User: The target is a Sel1 repeat family protein.

Target sequence: MEREQFENSASQDLEQQLLNVLNFVTAPINSDAQLPEDNDPQAALKKGLYYLKEQAYPLAAKWFRMAAMSGNNKAQFYLGLLFVKGQGVPQSPFHAMAWLVLAQSQGMEAADAMIEQLKPHLSTKRIKDAHCYAATLYEQIHQLSFIKS

Starting minibinder: MSILDALLFGSDEEKKREAVSEFVRSLDGESIREVSEALNSVKGDSIEDPFEKREALITVVFRIMKRQ

Modelled complex:
Amino acid sequence: MEREQFENSASQDLEQQLLNVLNFVTAPINSDAQLPEDNDPQAALKKGLYYLKEQAYPLAAKWFRMAAMSGNNKAQFYLGLLFVKGQGVPQSPFHAMAWLVLAQSQGMEAADAMIEQLKPHLSTKRIKDAHCYAATLYEQIHQLSFIKS
Amino acid sequence: MSILDALLFGSDEEKKREAVSEFVRSLDGESIREVSEALNSVKGDSIEDPFEKREALITVVFRIMKRQ
């Protein structure tokens, strides 16, 4: 009885902490956080996250794409998620897979989960094609980081 | 719906509560510690912190679910 009570209390605390995270990322921003003013890849990621939380999806996609094309693996992950849902971009499991595979290849471990969730929505051929497209994006990104803007 | 789906896609409040409750009840002590560590891995008031915490949770939750 008492050990079950302690276990239930610890489980209830964990449940509430998980719910807080789930609710926080879906809630509007009500802080005075300032947007970064320059266009470096880290600033673009922060702008993307700001607009994502505001549900301004076209702007989120714009800033995530800028950061993603500069090699930022978190931005590649979030752009992939926008393609899963068609938020600010046309819905496309294919483009989602390509960006997520690229993010995964660059160390974004969270992409593993979404990649597995996407597989049932794509044929084996489409998955192979998405990997090829990710490689094309990889080549473009490394070319861009080499070329002065 | 699974907790992984809720982390990746969001969900309404009732479905979030169900997914979290089911997931937590499935955990052993070692997995509870892993999840707790992910929840505590990032602190601060920056706009990135909640997203970094979500990313860490997605990773840990997926690892745990693959193991089961």

All structures and binding outcomes here are computational predictions, and none has been measured.

Suppose the binder carries p.Ile58Trp. Does it become a poorer binder?

Advisor: Yes, it is predicted to be far poorer. In the starting design, our reference, Ile58 on helix 4 rests against the target's Ala110. With tryptophan, no reliable binding arrangement emerges, probably because the large ring cannot fit where the two proteins approach so closely.

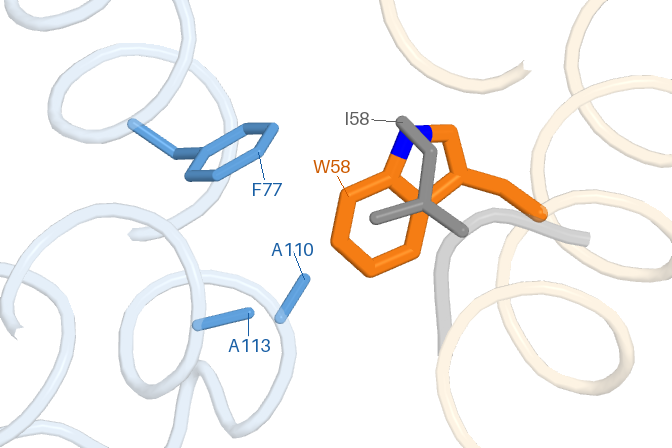
The p.Ile58Trp site, with the old side chain gray, the new one orange, and target Phe77, Ala110 and Ala113 blue. Only one of the repeated predictions is pictured each time, with dashes for its possible hydrogen bonds; the text goes by what most predictions agree on, which may be fewer bonds.

User: Is p.Arg54Asn a gain, a loss or neutral for binding?

Advisor: A large predicted loss. Arg54 on binder helix 4 lies against target Val25, and the asparagine variant cannot be placed with confidence. Arginine's long hydrocarbon stem may cover a hydrophobic surface that short, polar asparagine cannot.

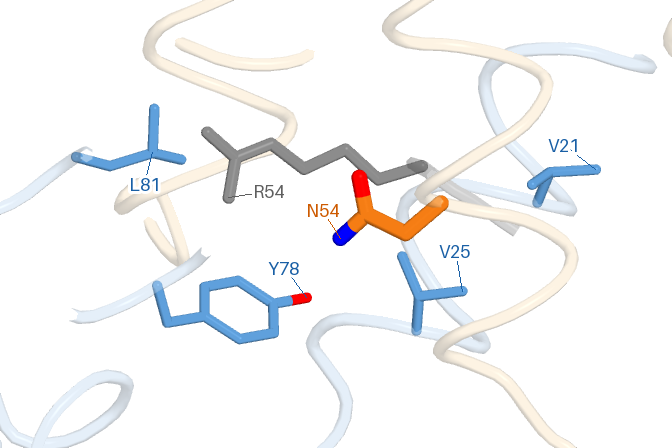
The p.Arg54Asn site with target Val21, Val25, Tyr78 and Leu81.

User: Should I prioritize p.Leu8Met when choosing which binders to make?

Advisor: There is no particular reason to, as predicted binding is about the same. Both side chains reach from binder helix 1 to target Met114, as suits hydrophobic residues of similar size. Contacts elsewhere come and go, and the reference keeps leucine.

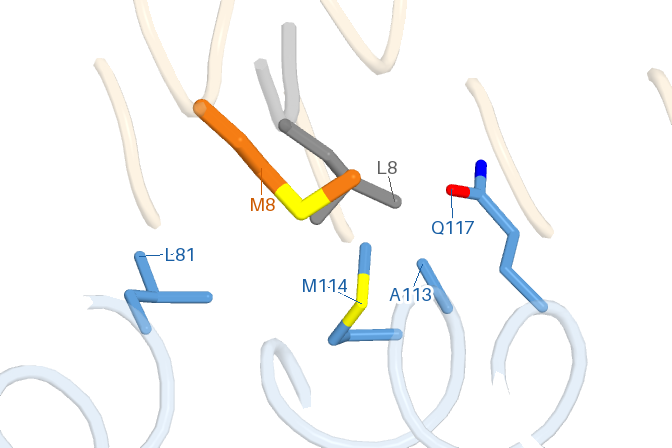
The p.Leu8Met site with target Leu81, Ala113, Met114 and Gln117.

User: Would p.Leu39Lys/p.Phe62Leu help or hurt the interaction?

Advisor: It is predicted to hurt badly, leaving no convincing complex. In the reference, Leu39 on helix 3 meets target Gln17 and Leu18, while Phe62 on helix 4 covers target Asp112, Ala113 and Glu116. A charge beside hydrophobic Leu18 or the loss of the ring could be responsible, but this variant cannot separate them.

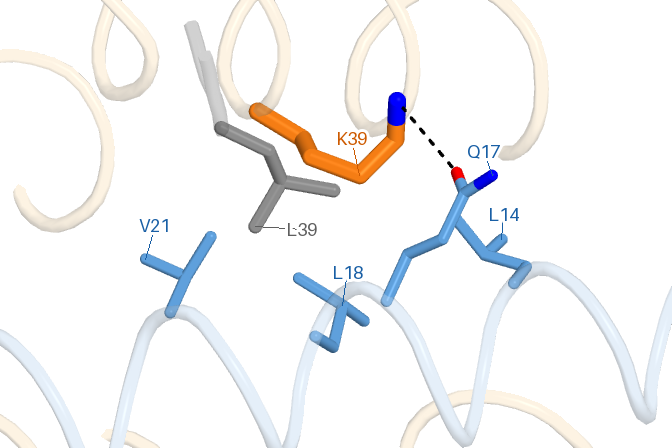
The p.Leu39Lys site with target Leu14, Gln17, Leu18 and Val21.

User: If p.Val35Pro is present, does binding weaken?

Advisor: Yes, sharply, according to the prediction. Binder Val35 touches target Leu14, and the variant has no dependable bound structure. Proline lacks the backbone hydrogen bond donor that a helix needs, so it probably distorts helix 3.

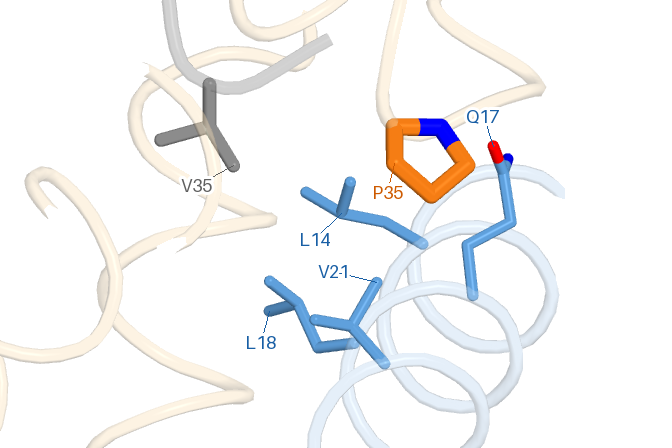
The p.Val35Pro variant laid onto the earlier pose, with target Leu14, Gln17, Leu18 and Val21.

User: How would you label p.Glu48Arg: gain, loss or neutral?

Advisor: A predicted loss. Glu48 on binder helix 4 sits against target Lys46 and Leu49, whereas arginine finds no lasting partner. A positive charge plausibly suits that lysine less well. Other contacts shift too: binder Asp5 loses its hydrogen bond to target Gln117, and binder Glu13 gains one to target Asn23.

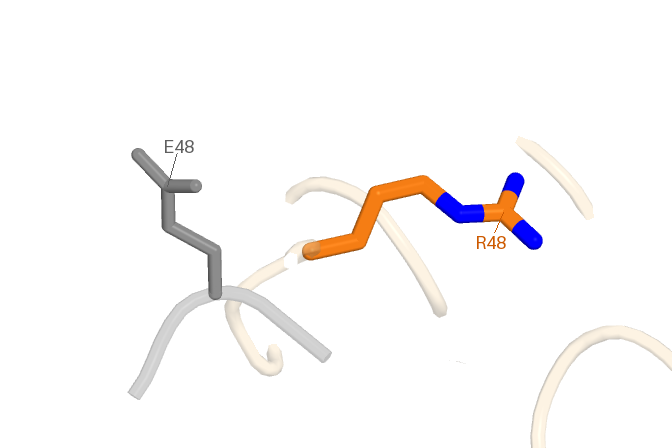
The p.Glu48Arg site, with the old binder laid onto the new pose and no target residue close enough to draw.

User: Does p.Ala6Arg deserve priority?

Advisor: No, expected binding falls steeply. Ala6 on binder helix 1 tucks against target Leu22, and with arginine the binder's placement becomes uncertain. A long, charged side chain is probably hard to accommodate against this leucine.

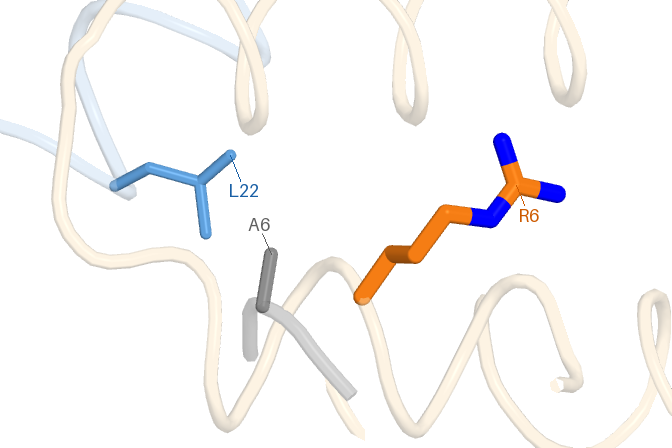
The p.Ala6Arg variant laid onto the earlier pose, with target Leu22.

User: Does p.Phe62Ile help or hurt?

Advisor: It hurts predicted binding greatly. The binder's phenylalanine spreads across target Asp112, Ala113 and Glu116, while isoleucine yields no trustworthy complex. Hydrophobicity alone seems insufficient here, and a flat ring may fit better than a branched chain.

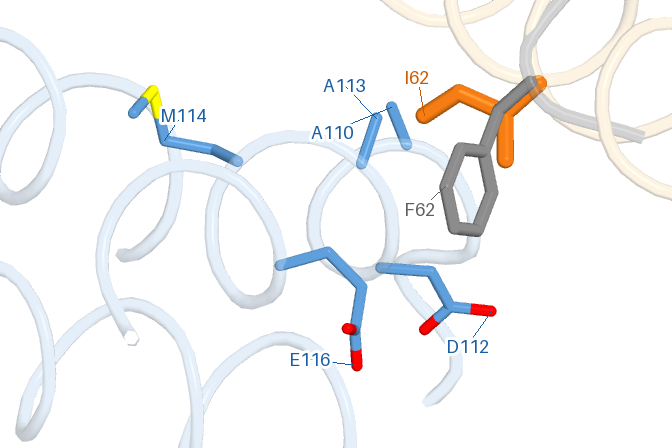
The p.Phe62Ile variant laid onto the earlier pose, with target Asp112, Ala113 and Glu116.

User: Suppose the mutation is p.Ser36Lys. Is the binder poorer?

Advisor: No, it is predicted to be better, and it becomes the reference. Both serine and lysine on helix 3 only graze target Leu14, and binder Ile32 loses its contact with that leucine. The contacts do not explain the gain.

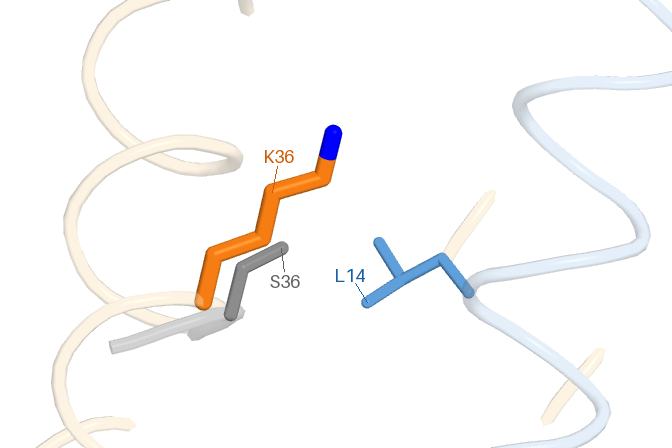
The p.Ser36Lys site with target Leu14.

User: Gain, loss or neutral for p.Pro50Met/p.Phe62His?

Advisor: A computed gain, and both mutations join the reference. On binder helix 4, Pro50 touches target Phe24, while methionine reaches Val21 as well, plausibly covering that hydrophobic patch more fully. His62 keeps the old ring's contacts and adds a hydrogen bond to target Glu116. Some packing against target Leu19 and Leu22 is lost. This variant alone cannot assign credit to either mutation.

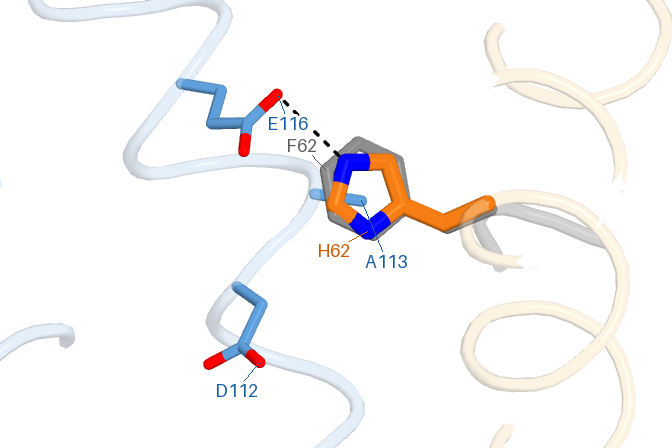
The p.Phe62His site with target Asp112, Ala113 and Glu116.

User: Should p.Lys15Glu move up my list?

Advisor: Not particularly, since modelled binding hardly changes. Neither residue at this helix 2 position holds a contact with the target, which may be why reversing the charge matters little. The reference keeps Lys15.

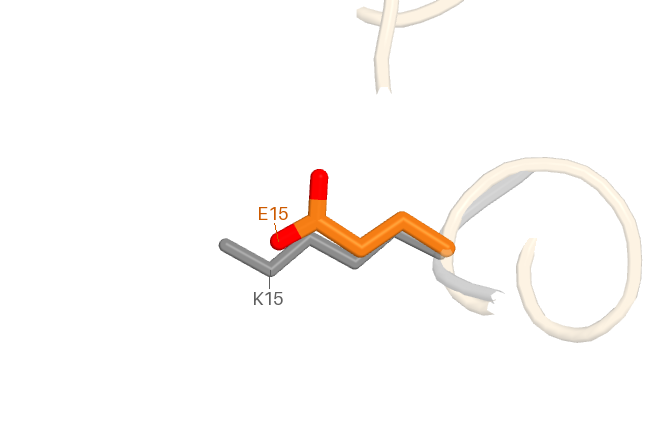
The p.Lys15Glu site, with no target residue close enough to draw.

User: Would p.His62Phe help or hurt?

Advisor: Neither, really, in the prediction, so His62 stays. Phenylalanine covers the same target residues without the hydrogen bond to Glu116, and binder Lys66 loses its salt bridge to that glutamate. Either ring appears adequate, which suggests that Met50 supplies most of the earlier paired gain.

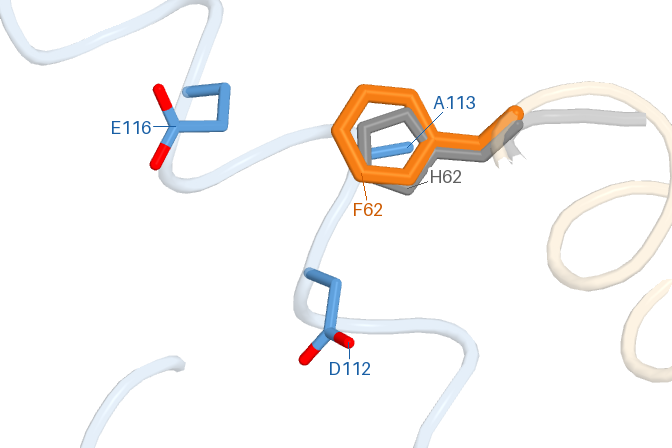
The p.His62Phe site with target Asp112, Ala113 and Glu116.

User: With p.Leu7Phe/p.Ile32Gln, would this be a poorer binder?

Advisor: Yes, it is predicted to be poorer. Phe7 on binder helix 1 meets target Leu22, as leucine does. On helix 3, Ile32 contacts target Leu14 in the current reference, whereas glutamine only brushes Leu14 and Ser11. Losing that hydrophobic contact is a plausible cause, though the bulkier Phe7 could contribute.

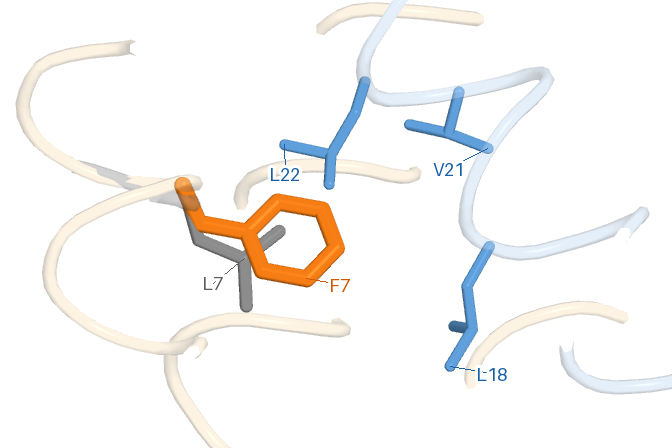
The p.Leu7Phe site with target Leu18, Val21 and Leu22.

User: Label p.Ile47Glu as gain, loss or neutral.

Advisor: A predicted gain, making this the new reference. Ile47 on binder helix 4 touches target Phe24, Ile29 and Lys53, and glutamate retains only Ile29. Elsewhere, binder Ala6 and Lys16 regain target Leu22, while binder Phe51 loses some packing. A negative charge may suit the nearby target Lys53, but no salt bridge appears, so the reason is uncertain.

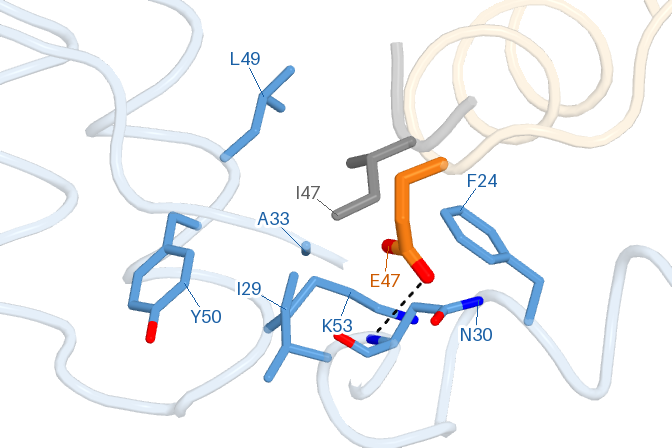
The p.Ile47Glu site with target Phe24, Ile29, Tyr50 and Lys53.

User: Is p.Val20Thr one to prioritize?

Advisor: Not especially, as expected binding is similar and Val20 stays. On binder helix 2, valine contacts target Glu15, Leu18, Leu19 and Leu22, and threonine keeps all but Leu22. Its similar branched shape probably preserves enough of the fit despite the hydroxyl.

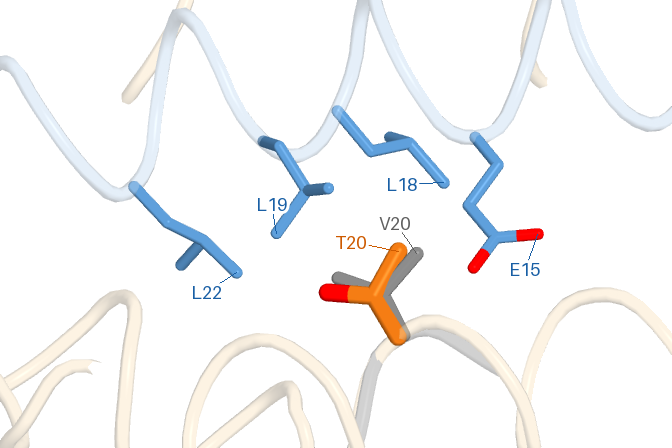
The p.Val20Thr site with target Glu15, Leu18, Leu19 and Leu22.

User: Does p.Glu47Asp help or hurt the interaction?

Advisor: Neither, by the prediction, and the reference keeps Glu47. The shorter aspartate touches target Phe24 instead of Ile29. Since both acids fare alike, charge or polarity may matter more here than a particular packing partner.

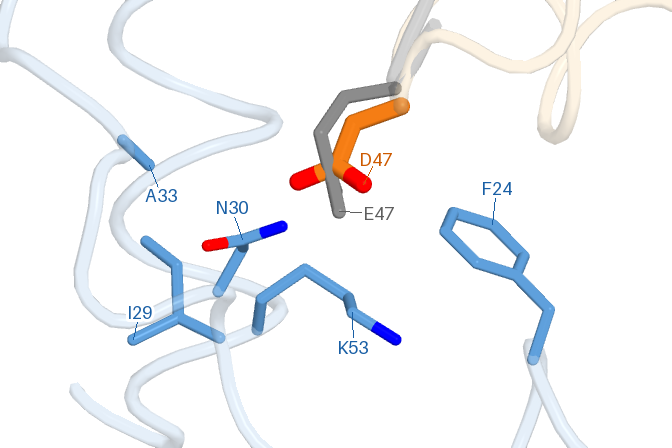
The p.Glu47Asp site with target Phe24, Ile29 and Lys53.

User: Suppose the binder has p.Leu27Trp/p.Leu57Phe. Does it bind less well?

Advisor: Yes, predicted binding is far weaker. In a binder loop, Trp27 settles against target Leu14, which Leu27 scarcely reaches. On helix 4, Phe57 keeps leucine's contacts with target Leu18 and Val21. These contacts do not explain the drop. The added bulk may strain the fit, but neither mutation can be blamed alone.

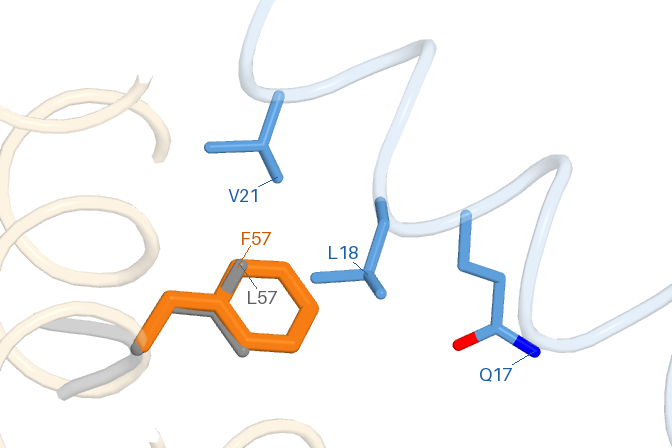
The p.Leu57Phe site with target Gln17, Leu18 and Val21.

User: Which design is best overall?

Advisor: The reference carrying p.Ser36Lys/p.Ile47Glu/p.Pro50Met/p.Phe62His. It is predicted to bind far better than the starting design, with a confidently modelled interface.

Final sequence: MSILDALLFGSDEEKKREAVSEFVRSLDGESIREVKEALNSVKGDSEEDMFEKREALITVVHRIMKRQ

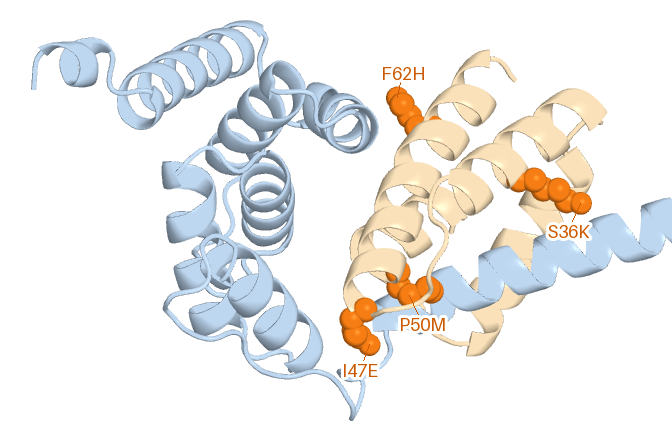
The final complex, with the target pale blue, the binder pale orange and side chains that differ from the start as orange spheres.

User: What does this target want from a binder?

Advisor: The predictions favor closely fitted, mostly hydrophobic cover along the target helix bearing Leu14, Leu18, Val21, Leu22, Phe24 and Val25. The binder provides it through small Ala6, medium-sized Leu7, Val20, Ile32 and Leu57, flexible Met50 and long Arg54.

Around target Ala110 to Glu116, they favor isoleucine over tryptophan at binder position 58 and a flat ring, histidine or phenylalanine, at 62. They also favor lysine at binder position 36 and an acid at 47, for less clear reasons. Binder Glu52 and Glu55 form modelled salt bridges with target Lys74, though no variant tests them.

In the binder, the predictions argue against arginine at 6 or 48, proline at 35, asparagine at 54 and isoleucine at 62. The paired losses also suggest caution with polar residues at 32 and 39 and larger rings at 7, 27 and 57, although their individual effects are unknown.